# Side-chain changes in a minibinder for a streptococcal rhodanese domain-containing protein

Target, from a rhodanese domain-containing protein of Streptococcus: MRKGSTILLLVIGVVSLFTYRYLRNVTEKEEKKVVHQQSLGPVETNIKWSDASKDAQTYRIRFDQVVAAVKNGAKCYDVRSFLEYQLGHVSIAEHYSLTTLRKGEFPAVVYEVPIYLYGSDSISSAQAAKLLRDEGFLYVYDLGSVEQIKAIGARLNEWW

Starting minibinder, 78 residues: SLSRKEREELAMPRVMELNEELKKSVARSAPGFTREDLSEIHTIALAEAKKTPGEVEALETYLRVYMEEVRRRRAARA

Folding the sequences together gives this model.
Amino acid sequence: MRKGSTILLLVIGVVSLFTYRYLRNVTEKEEKKVVHQQSLGPVETNIKWSDASKDAQTYRIRFDQVVAAVKNGAKCYDVRSFLEYQLGHVSIAEHYSLTTLRKGEFPAVVYEVPIYLYGSDSISSAQAAKLLRDEGFLYVYDLGSVEQIKAIGARLNEWW
Amino acid sequence: SLSRKEREELAMPRVMELNEELKKSVARSAPGFTREDLSEIHTIALAEAKKTPGEVEALETYLRVYMEEVRRRRAARA
Repeated sequence: MRKGSTILLLVIGVVSLFTYRYLRNVTEKEEKKVVHQQSLGPVETNIKWSDASKDAQTYRIRFDQVVAAVKNGAKCYDVRSFLEYQLGHVSIAEHYSLTTLRKGEFPAVVYEVPIYLYGSDSISSAQAAKLLRDEGFLYVYDLGSVEQIKAIGARLNEWW
Repeated sequence: SLSRKEREELAMPRVMELNEELKKSVARSAPGFTREDLSEIHTIALAEAKKTPGEVEALETYLRVYMEEVRRRRAARA
């Protein structure tokens, strides 16, 4: 019985308990992808919406809202190549390439989960969004190219 | 500390080694290069890597070409 082994709270007890206690660290999936302000570039309160993707313009999506949504169970997908993803991506993004989607392989989440995505360019991101919508995902938001998500406040962890 | 997800990512040890090597190489190479220089080098290396089949092989190609271009530009400045 380890009722109080706080030093070894390495038990990833998704049990109860320590709702608050979940100390700035994270469940296996979302906590390691801890939704940080560090996914954000300088906080942008004056977005030039003409530089954003069509969906971002339509829904007035700021990237801090995407960060908050992912913290609450939404998905952010980088649909670029494996190489591009490895060389730098938004920290909250998971890799789910357009190539994978074209093979008919889709994320193993329920269709009600909101999905935000970005790609190398607005054409590839739109193709990925269409594939997801055609599969039955209900809330798909095409954030466009890397440049377009930077326009709404995203920062990629590029290290080159 | 490492999460279980991070340990799963490290199940691709060659990719992780190459990423770490590149990070260190860029850090040592950055003095004397502008952001525009590094972006040009990146673009050259990325173009070659995209021609390379295989994910690990593409990353290996990226690192090799990146460092070749750094050395070429440094030699041209001397």

The binder's three helices met a largely hydrophobic site on the target, formed by helical residues F82, L83 and L87 and the loop tryptophans W159 and W160. Target E84 and Q86 offered partners for salt bridges and hydrogen bonds. All structures and binding outcomes here were computed, not measured.

Each mutant was made from, and compared with, the working design, meaning the best sequence up to that point.

## 1. R4->A

Binder R4, in helix 1, had no stable contact with the target. The predicted effect of R4->A on binding was strongly favorable, and the mutant became the working design.

A4 rested on target T100, and its backbone hydrogen-bonded to target E105. Nearby, binder K5 gained contacts with target H95 and Y96, and binder E8 with target F82. Removing a long, charged side chain probably let this end of the helix settle closer.

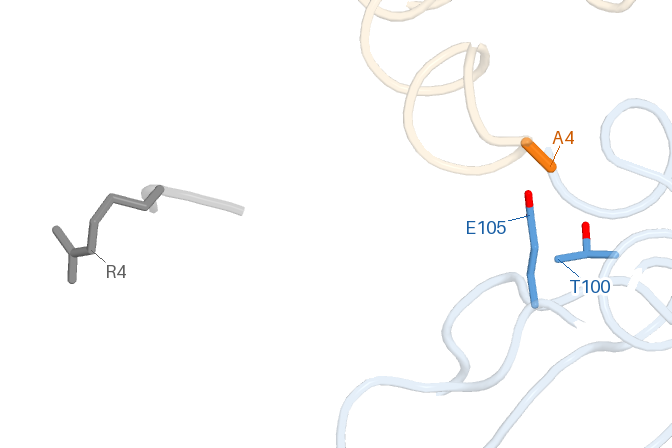
R4->A beside target T100 and E105, with the old side chain overlaid in gray, the new one in orange and target residues in blue. Each close-up shows one of several predicted models, with close polar atoms joined by dashes; the text counts only contacts that most of the models share.

## 2. P13->A

Binder P13, also in helix 1, made no lasting target contact. With alanine swapped in, the design ended up a much weaker predicted binder.

A13 made none either, but binder A4 lost its contacts and K5 its hydrogen bond to target H95. Proline often bends a helix, and here it may have aimed the first turns at the target.

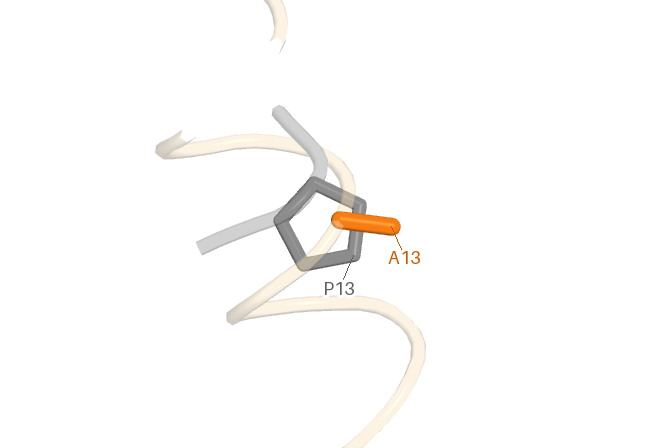
P13->A, with no target residue near enough to show.

## 3. K5->N, E8->Q, M12->T and A49->Y

In helix 1, K5 touched target H95 and Y96, E8 touched target F82 and H95, and M12 grazed target F82 and Q86. In helix 2, A49 lay against target L83. According to the structural model, these changes together greatly decreased binding.

The binder shifted. N5 met target K103 and Y49 stayed on target L83, while Q8 and T12 held no stable contacts. Disruption along helix 1 was a plausible cause, though no single change could be blamed.

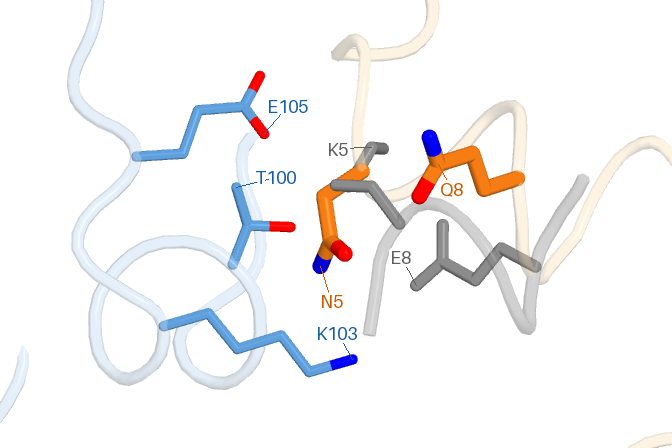
K5->N and E8->Q, superimposed near target T100, K103 and E105.

## 4. Y62->V

Binder Y62, in helix 3, leaned on target L87. Under Y62->V, predicted binding was far worse.

Valine still reached target L87, but binder R35 lost its hydrogen bond to the backbone of target W160. The large aromatic ring may have supported the surrounding interface.

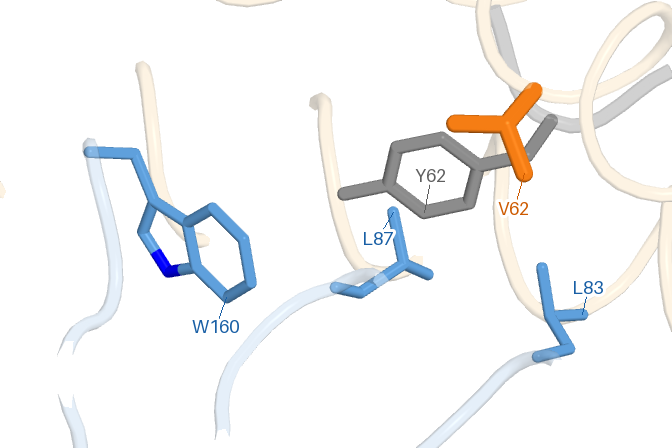
Y62->V with target L83, L87 and W160.

## 5. R35->L

Binder R35, in helix 2, lay along target W160 and hydrogen-bonded to its backbone. The computed effect of R35->L was severely detrimental.

The mutant could not be placed reliably on the target. Leucine lacks arginine's reach and side-chain hydrogen-bond donors, either of which may have mattered.

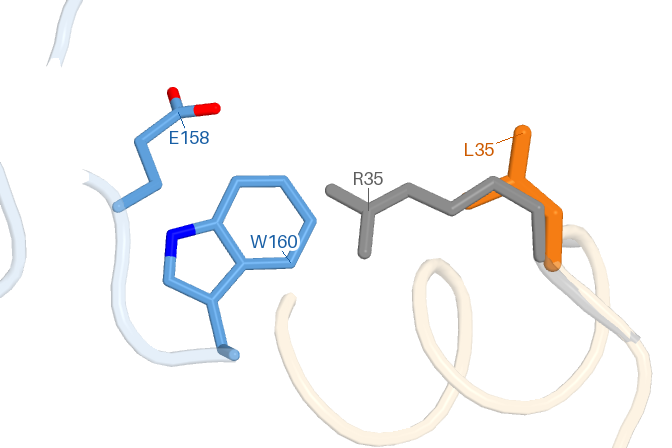
R35->L overlaid on the working design's pose, with target E158 and W160.

## 6. S39->A

Binder S39, in helix 2, only brushed target W160. Swapping in alanine gave a mutant expected to bind much like the working design, and it was not kept.

A39 sat against target W160, and the backbone of binder K5 gained a hydrogen bond to target E105. Either small side chain seemed acceptable.

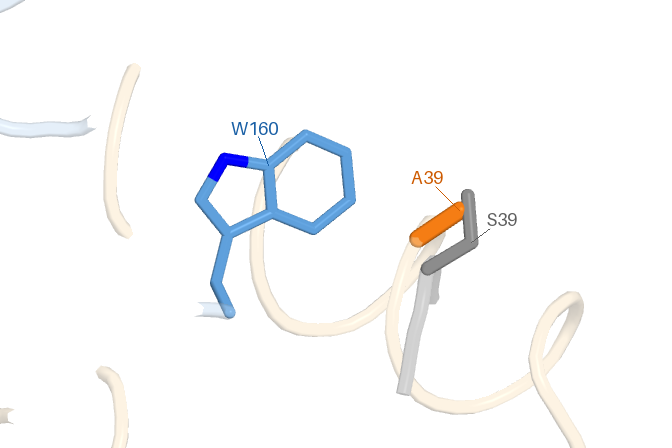
S39->A beside target W160.

## 7. A49->K

Binder A49 rested its methyl group on target L83. In the model, A49->K sharply decreased binding.

No dependable pose emerged. A long, charged side chain probably fitted poorly against leucine. A need for small size would also agree with mutant 3, although tyrosine was not tested alone.

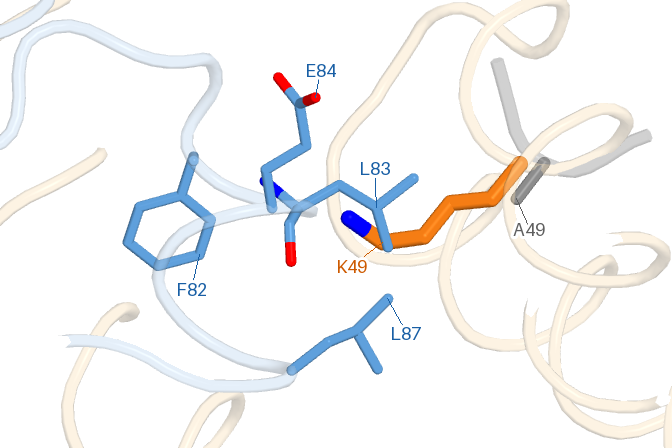
A49->K overlaid on the working design's pose, with target F82, L83, E84 and L87.

## 8. M12->T

Binder M12 lightly touched target F82 and Q86. Under M12->T alone, modelled binding was much worse.

T12 had no persistent contact, and binder A4 and K5 lost interactions with target T100, E105 and H95. Threonine is shorter, beta-branched and less suited to helices, so it may have unsettled the start of helix 1. This change could also have contributed to the result of mutant 3.

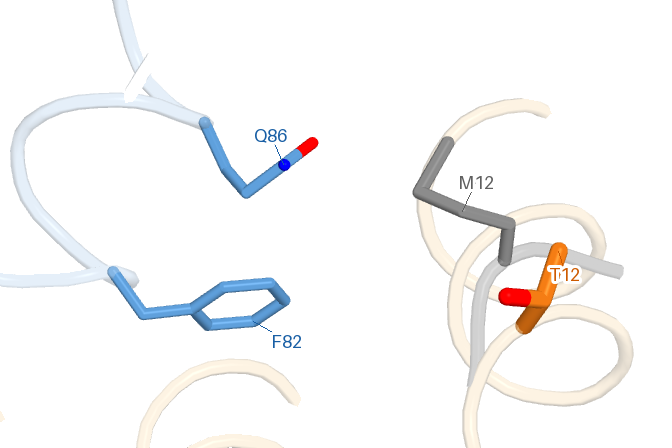
M12->T with target F82 and Q86.

## 9. S25->R

Binder S25, in helix 1, had no regular partner on the target. The predicted effect of S25->R was detrimental.

R25 found no partner either, although binder E9 gained a salt bridge with target R24 and binder L10 met target L17. These contacts did not explain the decline.

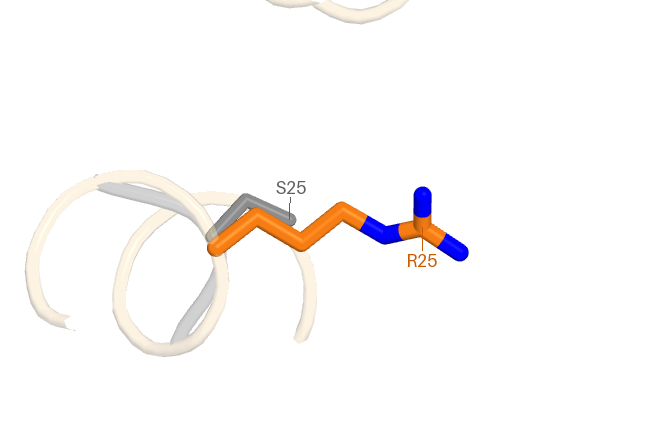
S25->R, superimposed, with no target residue close enough to draw.

## 10. Y62->M

Methionine replaced binder Y62, the tyrosine against target L87. The design ended up a far weaker binder in the prediction.

Its position on the target was uncertain. Taken with the valine mutant, this suggested that hydrophobicity was insufficient and that tyrosine's ring or hydroxyl mattered.

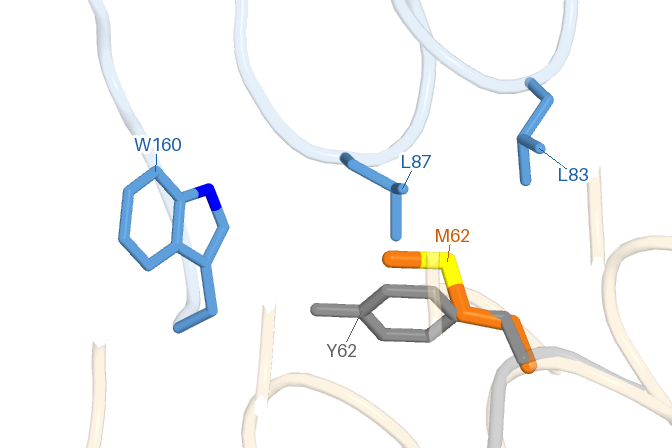
Y62->M overlaid on the working design's pose, with target L83, L87 and W160.

## 11. H42->E

Binder H42, in helix 2, pressed against target W160. According to the model, H42->E greatly decreased binding.

No trustworthy complex was obtained. A carboxylate is costly to bury and was probably a poor substitute for a ring beside tryptophan.

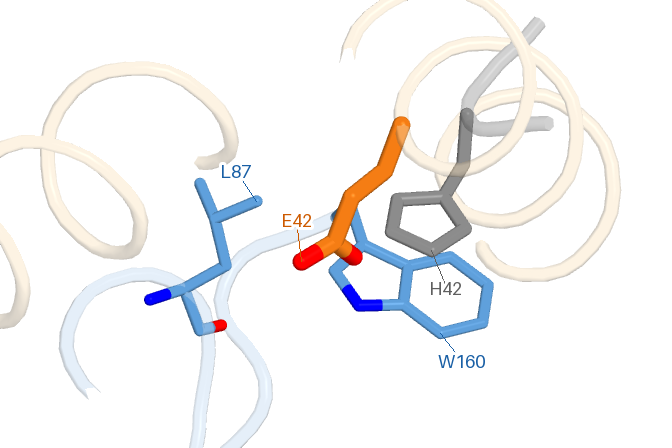
H42->E overlaid on the working design's pose, with target L87 and W160.

## 12. L59->M

Binder L59, in helix 3, contacted target L83. Under L59->M, predicted binding was essentially unaffected, and the working design retained leucine.

M59 touched target L83 and Q86, and binder Y62 also reached target L83. Similar size and hydrophobicity likely made the exchange tolerable.

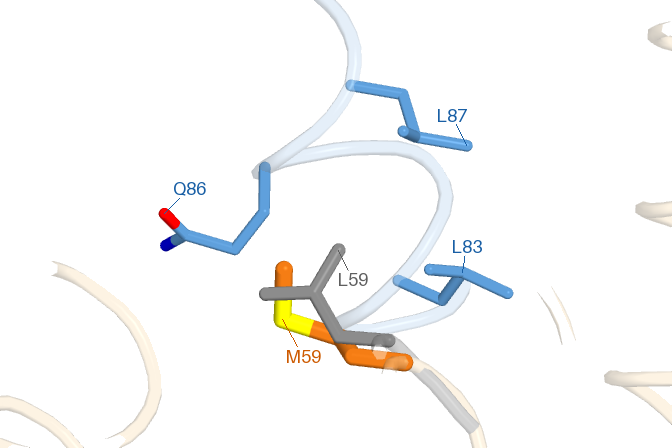
L59->M with target L83, Q86 and L87.

## 13. K50->N

Binder K50, in helix 2, lay against target E84 and formed a salt bridge with it. The modelled effect of K50->N was detrimental.

N50 only skimmed target S81 and L83, and binder V26 lost contact with target W160. Loss of the charge pair was the simplest explanation.

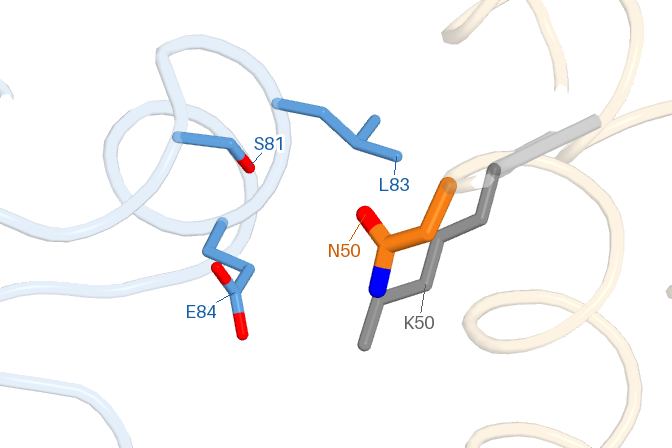
K50->N with target S81, L83 and E84.

## 14. M12->V, L22->H, K23->R and E55->N

In helix 1, M12 grazed target F82 and Q86, while L22 and K23 rested on target W159. In helix 3, E55 touched target F82. With all four changes swapped in, the binder was predicted to be much weaker.

The model gave no reliable arrangement. Beta-branching at position 12 or added polarity beside target W159 might have contributed, but the effects could not be separated.

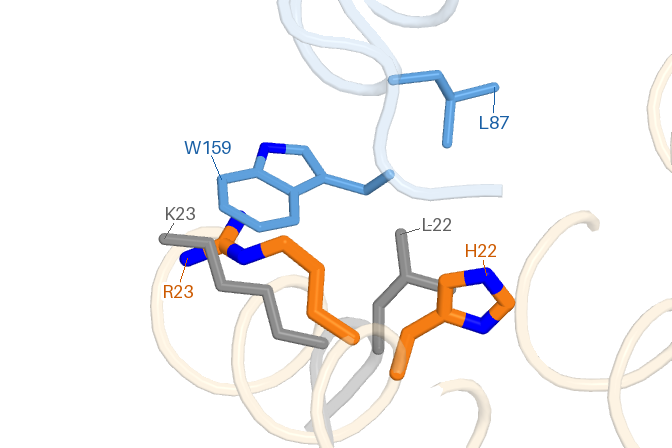
L22->H and K23->R overlaid on the working design's pose, with target L87 and W159.

## 15. R35->H

Histidine replaced binder R35, which touched target W160 and bonded to its backbone. The model indicated that R35->H decreased binding substantially.

As with leucine, the pose was unresolved. Histidine can donate a hydrogen bond but is shorter and mostly neutral, suggesting that arginine's length or charge was important.

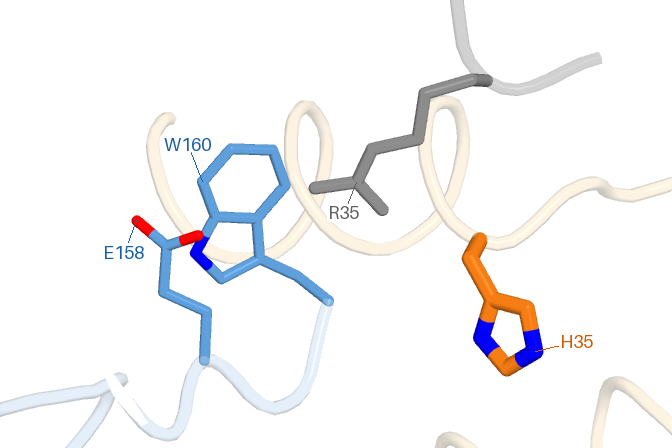
R35->H overlaid on the working design's pose, with target E158 and W160.

## 16. A58->G

Binder A58, in helix 3, made glancing contact with target L83. Under A58->G, predicted binding was better, and the change joined R4->A in the working design.

G58 touched target L83 just as lightly, so the contacts left the gain unexplained.

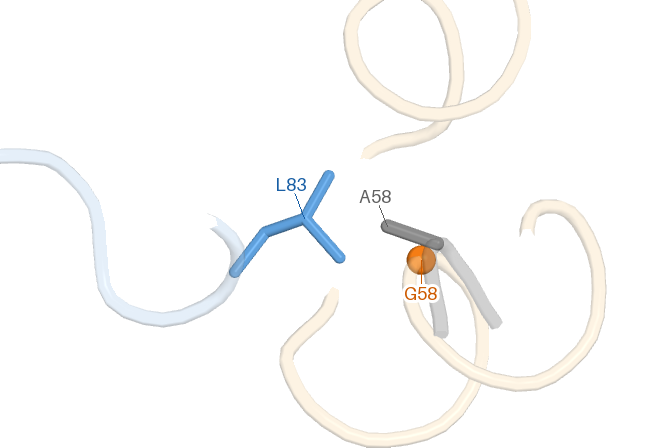
A58->G beside target L83.

## 17. E8->Y, V26->I, H42->W and L46->A

In helix 1, E8 contacted target F82 and H95, and V26 touched target W159 and W160. In helix 2, H42 met target W160, and L46 lay on target L83 and E84. The combined effect on computed binding was strongly detrimental.

No pose could be assigned with confidence. Three enlarged side chains may have crowded the interface while alanine left a gap, but none was tested separately.

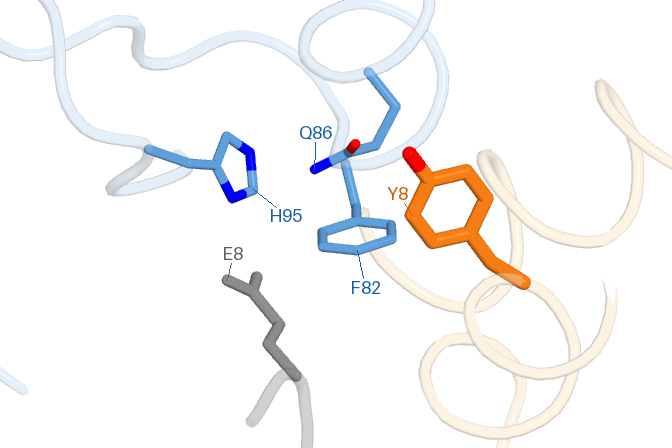
E8->Y overlaid on the working design's pose, with target F82, Q86 and H95.

## 18. M12->Q, K50->R, L59->M and R72->A

Binder M12 now rested on target F82, K50 paired with target E84, and L59 touched target L83 and Q86. Binder R72, in helix 3, had no stable contact. Swapping in the four changes produced a far weaker predicted binder.

The pose moved. R50 kept the salt bridge and M59 met target F82 and L83, but neither Q12 nor A72 engaged the target. Binder A4 and K5 lost the same interactions as under M12->T, making the loss of methionine a likely but unproven cause.

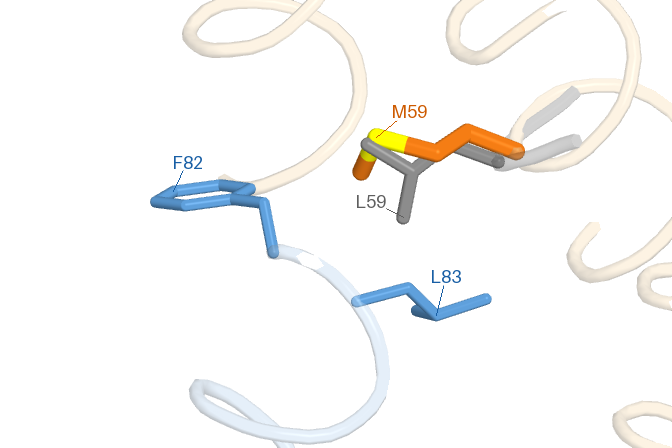
L59->M, superimposed near target F82 and L83.

## 19. M16->I, S29->E, K50->R and L59->M

Binder M16 and S29, in helix 1, had no lasting contacts. K50 paired with target E84, and L59 touched target L83 and Q86. According to the structural model, the combination greatly increased binding, and it became the working design.

I16 lay against target F82 and Q86, E29 stayed free, R50 kept the salt bridge, and M59 met target L83 and L87. As the pose shifted, binder A4 moved from target T100 to K103, binder K5 reached target T100, and binder E8 left target F82 and H95 to hydrogen-bond with target S97. The new hydrophobic contact from I16 was a plausible contributor, but no mutant isolated it.

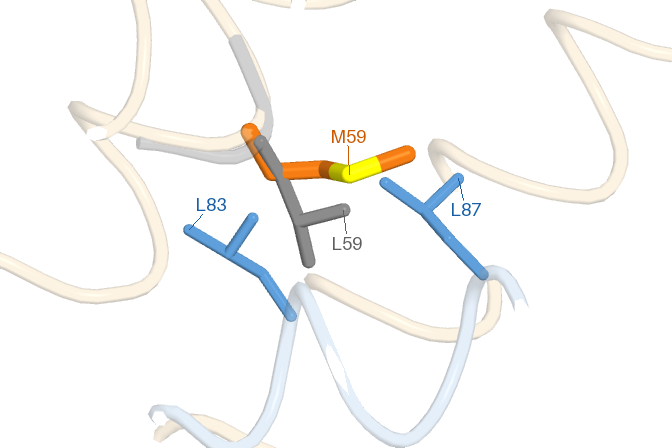
L59->M, superimposed near target L83 and L87.

## The final design

The best design overall carried R4->A, M16->I, S29->E, K50->R, A58->G and L59->M. It was predicted to bind far better than the start, with a confidently modelled interface.

Final sequence: SLSAKEREELAMPRVIELNEELKKSVAREAPGFTREDLSEIHTIALAEARKTPGEVEGMETYLRVYMEEVRRRRAARA

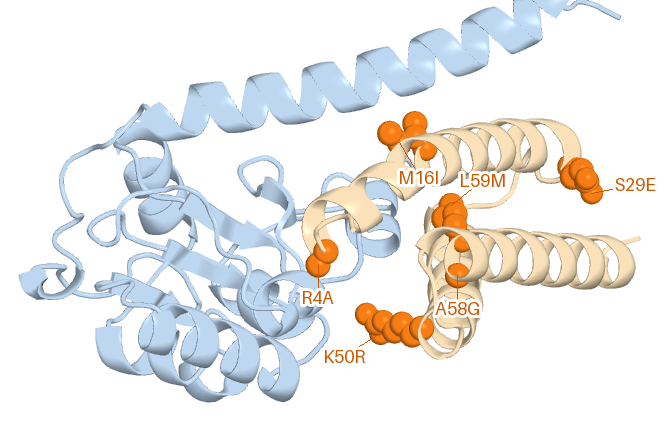
The final complex, with the target in pale blue, the binder in pale orange and side chains that differ from the start as orange spheres.

## What this target wants from a binder

Along binder helix 1, the predictions favored a small residue at position 4, which appeared to let it and K5 approach target H95, Y96 and E105. They favored keeping M12 and P13, even where direct contact was faint or absent. Hydrophobic V15 and I16 covered target F82 and Q86 in the best model, while binder L22, K23 and V26 covered target W159, although these positions were not tested singly.

In helix 2, the predictions favored arginine at 35 and histidine at 42 against target W160, a small alanine at 49, and a long, positive side chain at 50 opposite target E84. In helix 3, they favored glycine at 58 and tyrosine at 62, the latter against target L87. Serine or alanine served at 39, and leucine or methionine at 59.

The predictions argued against threonine at 12, alanine at 13, arginine at 25, shorter side chains at 35, glutamate at 42, lysine at 49, loss of the charge at 50, and loss of the ring at 62.